# Mutational analysis of an antibody Fv modelled against a DUF3221 protein

The target was a DUF3221 domain-containing protein from *Alkalibacillus*. Its site spanned strands, loops and helices rich in charged and polar residues. All structures and binding effects described here were computed, and none was measured.

Target sequence: MKKVIVFMIITVPLSGCGQSNQNVEDVQKVHEGTIVDKRERHDGTLQFLLVSNVEEEEIQDKSEEELISLAQDEDGAYYSVNDEKFDELSIGQKVEVIWNGNQEESNPPQRMADMIETISNP

Starting Fv: VH: EVQLQQPGPVLVKPGASVRMSCKASGYTFTSGVMNWVKQSHGKSLEWIGIIRPSRGTTKYNQKFKGKATLTVDTSSSTAYMELNSLTSEDSAVYYCTRTERNYVGFTDNMYWGQGTSVTVSS VL: DVVLTQTPLSLPVNIGDQASISCKSTKSSEDDYGDNYLDWYLQKPGQSPQLLIYLASKRYSGVPDRFSGSGSGTDFTLKISRVEAEDLGVYYCFQYMETSTFGSGTKLEIK

Numbering is sequential along each chain. H: and L: mark the binder's heavy and light chains, and unprefixed residues belong to the target. Each candidate was made from and compared with the baseline, the best design up to that point.

## 1. H:R52E and L:Y33K

In CDR-H2, H:R52 formed salt bridges with E40 and D83, hydrogen-bonded to the G44 backbone and touched L46. In CDR-L1, L:Y33 hydrogen-bonded to R39 and E64 and lay against I68. The mutant's predicted binding was greatly diminished. No reliable pose emerged, plausibly because glutamate repelled the two acids.

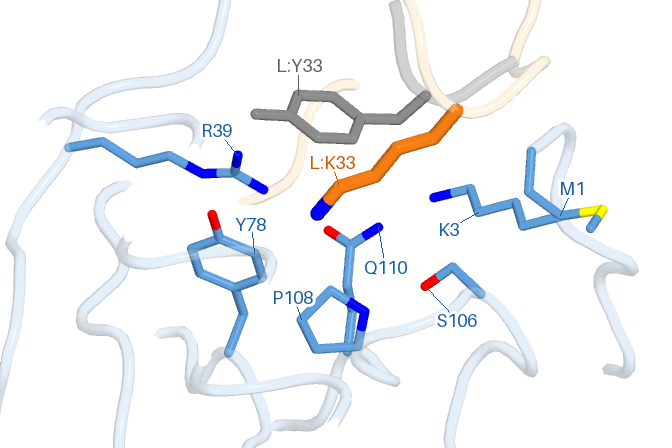
L:Y33K overlaid on the baseline pose, with the old side chain gray, the new orange, and target residues including R39, Y78 and Q110 blue. Throughout, dashed lines are the polar contacts of just the one model drawn; the text follows the consensus of the predictions, so the two can differ.

## 2. H:G32E and L:Y96F

The backbone of H:G32 (CDR-H1) hydrogen-bonded to D83, and L:Y96 (CDR-L3) rested against D43. Carrying both mutations, the Fv was predicted to be a far weaker binder. It could not be placed confidently; an acid beside D83 may have been unfavorable.

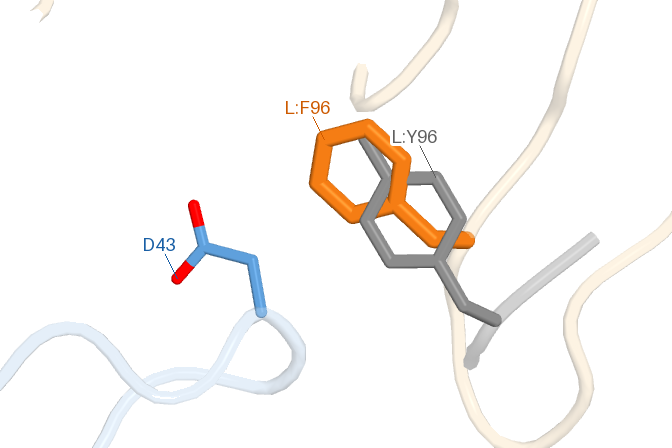
L:Y96F beside D43.

## 3. H:R52F and H:Y103R

H:R52 bridged E40 and D83, whereas H:Y103 (CDR-H3) only grazed T45, S80, E104 and Q110. The pair was predicted to weaken binding severely. The pose was uncertain, although phenylalanine could not have supplied arginine's salt bridges.

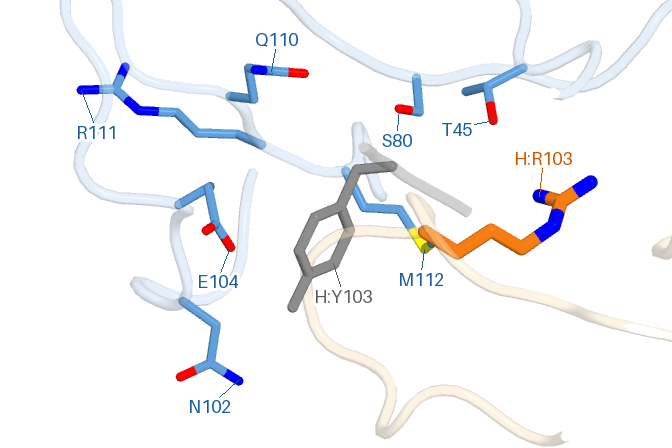
H:Y103R with T45, S80, E104 and Q110.

## 4. H:S54V and H:R55Y

In CDR-H2, H:S54 hydrogen-bonded to D83 and H:R55 paired with D87. Given these mutations, the model expected much poorer binding. No dependable complex resulted, perhaps because the acidic helix lost both a hydrogen-bond donor and a countercharge.

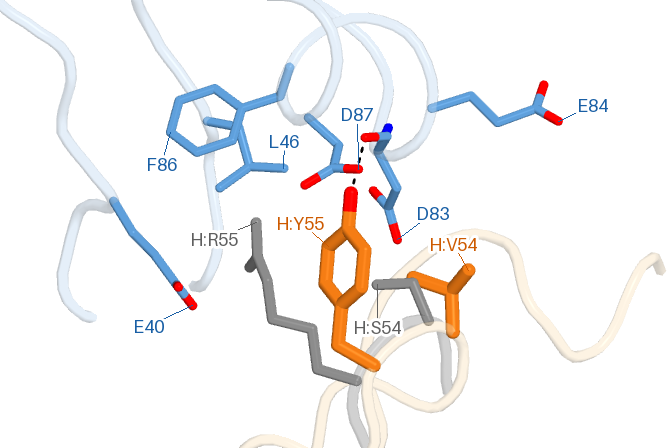
H:S54V and H:R55Y near D83, F86 and D87.

## 5. H:R52H and H:Y103L

These mutations replaced the arginine bridging E40 and D83 and the tyrosine skimming T45 and S80. Predicted affinity fell steeply. The geometry was unresolved, but histidine, shorter and mostly neutral, was probably a poor substitute for arginine.

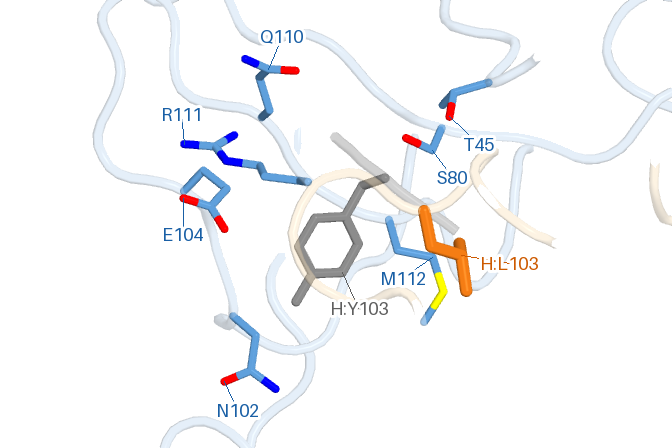
H:Y103L with T45, S80, E104 and Q110.

## 6. H:R52Y and H:S54D

Both original side chains engaged D83, and H:R52 also reached E40. Modelled binding was sharply reduced in the mutant. No convincing pose was found; removing a cation while adding an anion likely mismatched this acidic patch.

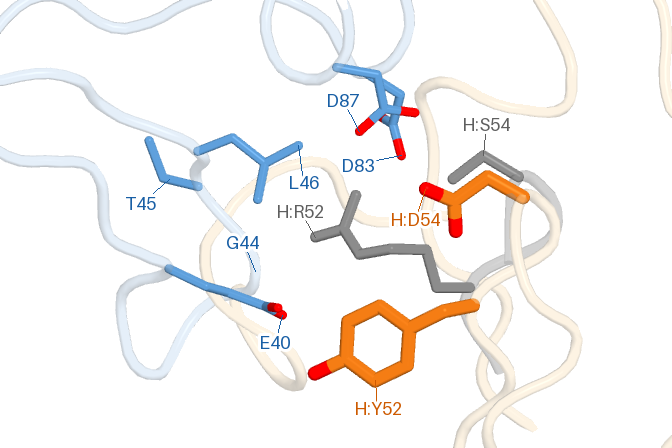
H:R52Y and H:S54D overlaid on the baseline pose near E40, D83 and D87.

## 7. H:V104P and L:M97S

H:V104 (CDR-H3) brushed E104 and Q110, while L:M97 (CDR-L3) lay against H42 and hydrogen-bonded to it through the backbone. With both mutations, the Fv was predicted to be a stronger binder and became the baseline.

H:P104 nestled against N102, Q103, E104 and R111, whereas L:S97 scarcely reached H42. H:Y103 gained a main-chain hydrogen bond with M112, and H:K59 bonded to H42. Proline may have stiffened the loop in a complementary shape, although its contribution was not isolated.

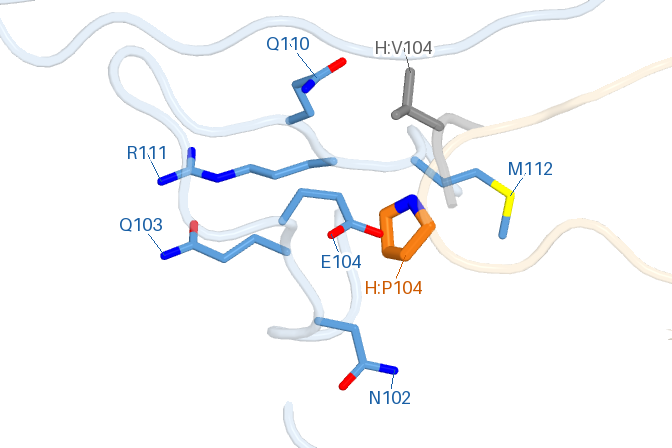
H:V104P near N102, Q103, E104 and R111, with the previous binder overlaid on the new pose.

## 8. H:R52I and H:E100F

H:R52 still bridged E40 and D83, while H:E100 (CDR-H3) sat near the like-charged D83. The mutations were predicted to weaken binding greatly. No trustworthy pose remained, suggesting that any relief of repulsion could not offset the lost salt bridges.

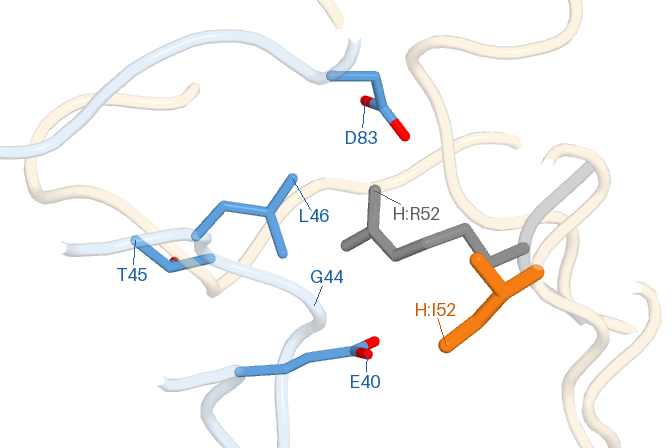
H:R52I overlaid on the baseline pose near E40, L46 and D83.

## 9. H:P104A and L:Y96D

H:P104 contacted N102 through E104 and R111, and L:Y96 covered H42 and D43. For this pair, the model expected markedly diminished binding. Alanine retained only N102, H:Y103 lost its backbone bonds to S80 and M112, and L:D96 faced D43. Both looser loop packing and charge repulsion probably contributed.

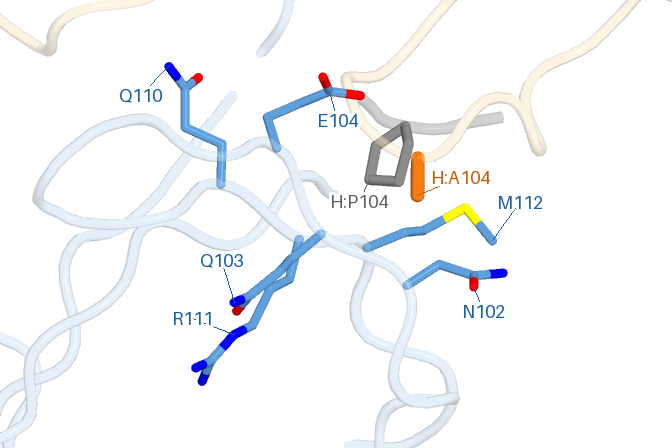
H:P104A with N102, Q103, E104 and R111.

## 10. H:I50H and H:N102Y

H:I50 (CDR-H2) grazed H42, and H:N102 (CDR-H3) rested on S80 and M112. Under these mutations, predicted affinity held steady, and the baseline was retained. Tyrosine additionally reached V81 and N82, histidine only brushed E40, and H:K59 lost its bond to H42. Gains and losses may have cancelled.

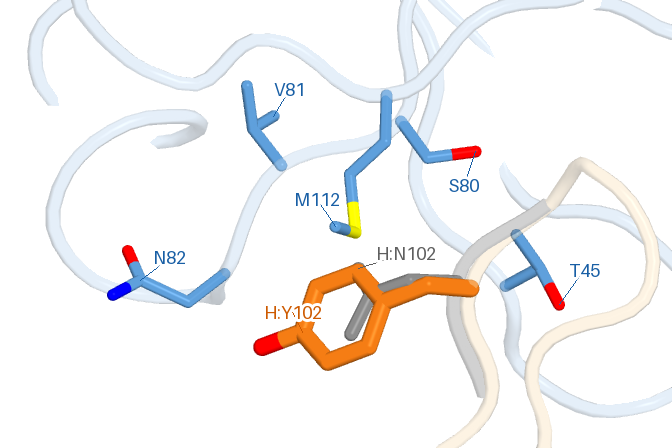
H:N102Y with S80, V81, N82 and M112.

## 11. L:Y33H and L:S97A

L:Y33 now lay against R39, R41 and I68, while L:S97 hardly met H42. Predicted binding was preserved, and neither mutation was kept. Histidine hydrogen-bonded to R39 and Y78, perhaps compensating for the tyrosine's contacts, while alanine remained peripheral.

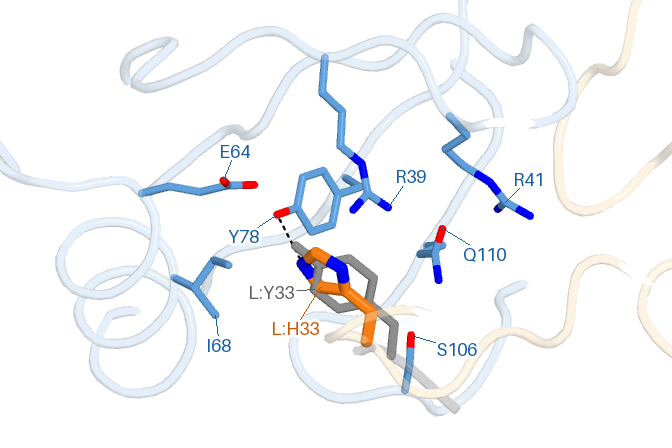
L:Y33H with R39, R41, I68 and Y78.

## 12. L:Y33F and L:Y37H

L:Y33 contacted R39, R41 and I68; L:Y37, also in CDR-L1, hydrogen-bonded to R41 and lay against it and D43. Carrying both changes, the Fv was expected to bind far more weakly. Without a credible pose, contacts could not explain the loss.

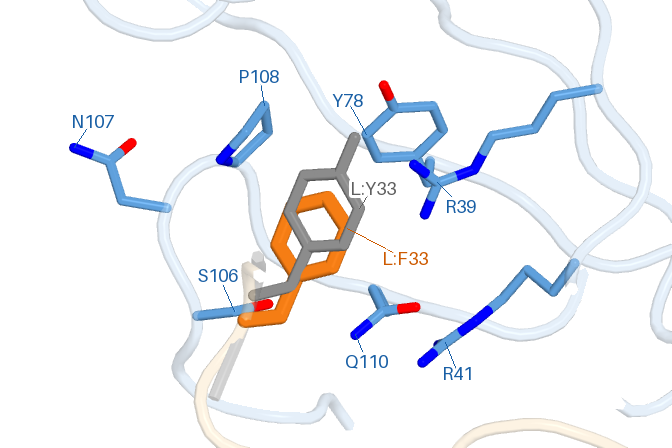
L:Y33F near R39, R41, Y78 and Q110.

## 13. H:N102L and L:Y37F

H:N102 touched S80 and M112, and L:Y37 hydrogen-bonded to R41. The pair was predicted to strengthen binding and entered the baseline.

Leucine added contact with V81, while phenylalanine gave up the hydrogen bond but covered R41, H42 and D43. Nonpolar packing may have improved at either position, and the tyrosine hydroxyl appeared dispensable.

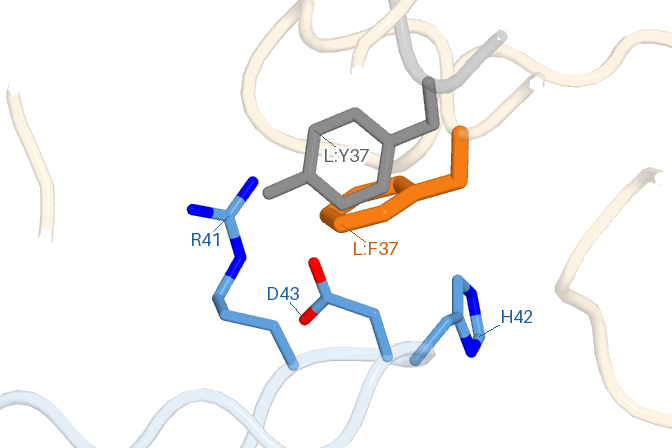
L:Y37F with R41, H42 and D43.

## 14. H:L102I and H:Y103V

H:L102 contacted S80, V81 and M112. H:Y103 touched T45, hydrogen-bonded to D43 and made backbone bonds to S80 and M112. Given these substitutions, the model expected weaker binding. Isoleucine lost V81, and valine met E104, Q110 and R111 without those hydrogen bonds. Adjacent β-branched residues may have distorted the loop's fit.

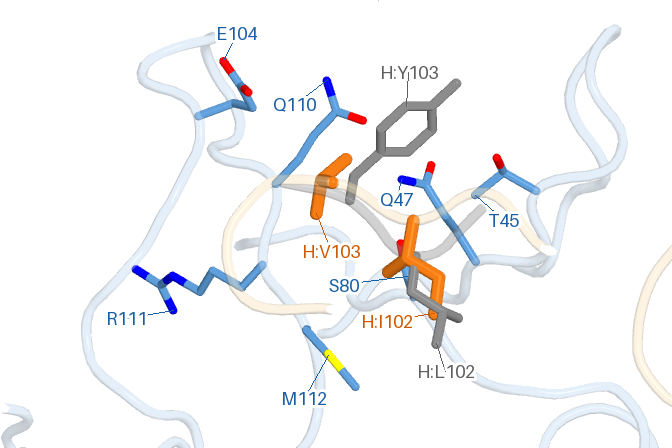
H:L102I and H:Y103V near T45, S80, Q110 and M112.

## 15. L:D31E and L:Y33T

In CDR-L1, L:D31 formed a salt bridge with R41, while L:Y33 bonded to E64 and touched R39 and I68. Computed affinity stayed level, leaving the baseline unchanged. Both new residues made only marginal contact, and H:R101 lost its salt bridge with D43. A new bridge between L:D32 and R39 possibly compensated.

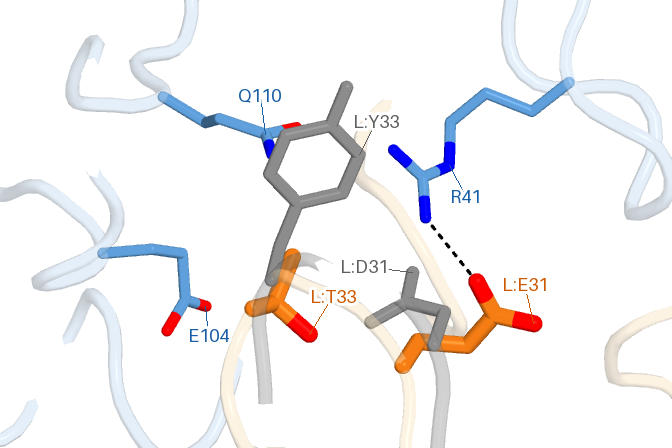
L:D31E and L:Y33T near R41, E104 and Q110, with the previous binder overlaid on the new pose.

## 16. H:R52K and L:F37L

H:R52 engaged E40, D83, G44 and L46, and L:F37 spanned R41 through D43. The mutant's predicted binding was greatly diminished. Lysine kept both salt bridges but lost the G44 hydrogen bond and L46 contact, while leucine lost R41. The guanidinium group, the aromatic ring or both probably mattered.

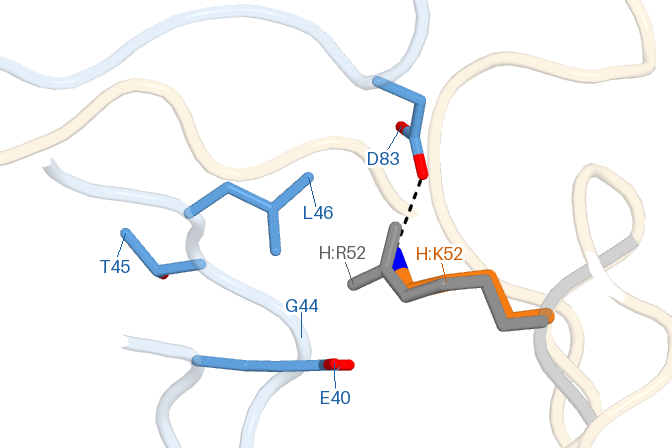
H:R52K with E40, G44, L46 and D83.

## 17. H:S31R and L:Y33T

H:S31 (CDR-H1) lightly touched N82 and D83, and L:Y33 contacted R39, E64 and I68. With these mutations, the Fv was predicted to bind more strongly and became the baseline.

H:R31 lay against N82 and formed a salt bridge with E84. L:T33 hydrogen-bonded to R41 and touched Y78, while L:D32 paired with R39. Since L:Y33T had also appeared in the neutral candidate 15, arginine was a plausible source of the gain, although neither mutation was tested alone.

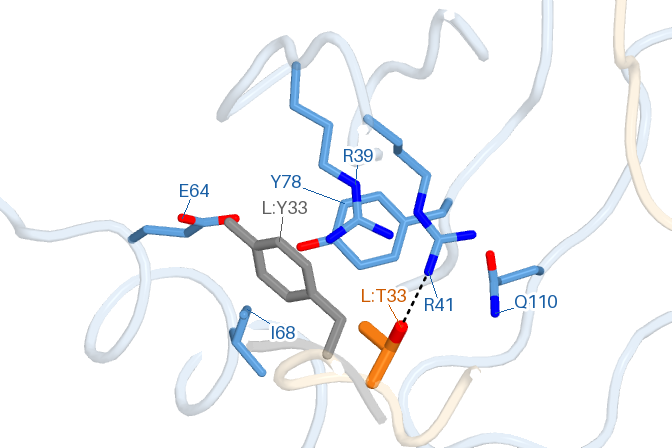
L:Y33T with R39, R41, E64 and Y78.

## The final design and the target's preferences

Candidate 17 was the best overall, with predicted binding far stronger than that of the starting Fv. It carried H:S31R, H:N102L, H:V104P, L:Y33T, L:Y37F and L:M97S.

Final Fv: VH: EVQLQQPGPVLVKPGASVRMSCKASGYTFTRGVMNWVKQSHGKSLEWIGIIRPSRGTTKYNQKFKGKATLTVDTSSSTAYMELNSLTSEDSAVYYCTRTERLYPGFTDNMYWGQGTSVTVSS VL: DVVLTQTPLSLPVNIGDQASISCKSTKSSEDDTGDNFLDWYLQKPGQSPQLLIYLASKRYSGVPDRFSGSGSGTDFTLKISRVEAEDLGVYYCFQYSETSTFGSGTKLEIK

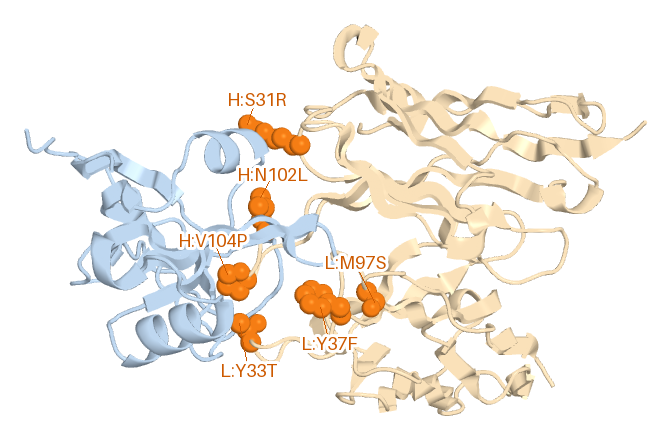
The final complex, with the target pale blue, the binder pale orange and the mutated side chains as orange spheres.

The predictions favored cations and hydrogen-bond donors opposite E40, D83, E84 and D87, supplied by H:R31, H:R52, H:S54, H:R55 and the H:G32 backbone. H:R101 likewise paired with D43. Opposite R39 and R41 the polarity reversed, with L:D31, L:D32 and L:D35 providing acids.

For close packing, they favored leucine at H:102, tyrosine at H:103 and proline at H:104, together with phenylalanine at L:37 and tyrosine at L:96 over H42 and D43. L:33 was more permissive, accommodating tyrosine, histidine or threonine.

The predictions argued against replacing H:R52, even with lysine, adding acids near D83 or D43, and placing histidine or leucine at L:37. Because every candidate combined two mutations, these preferences for individual positions remained inferences.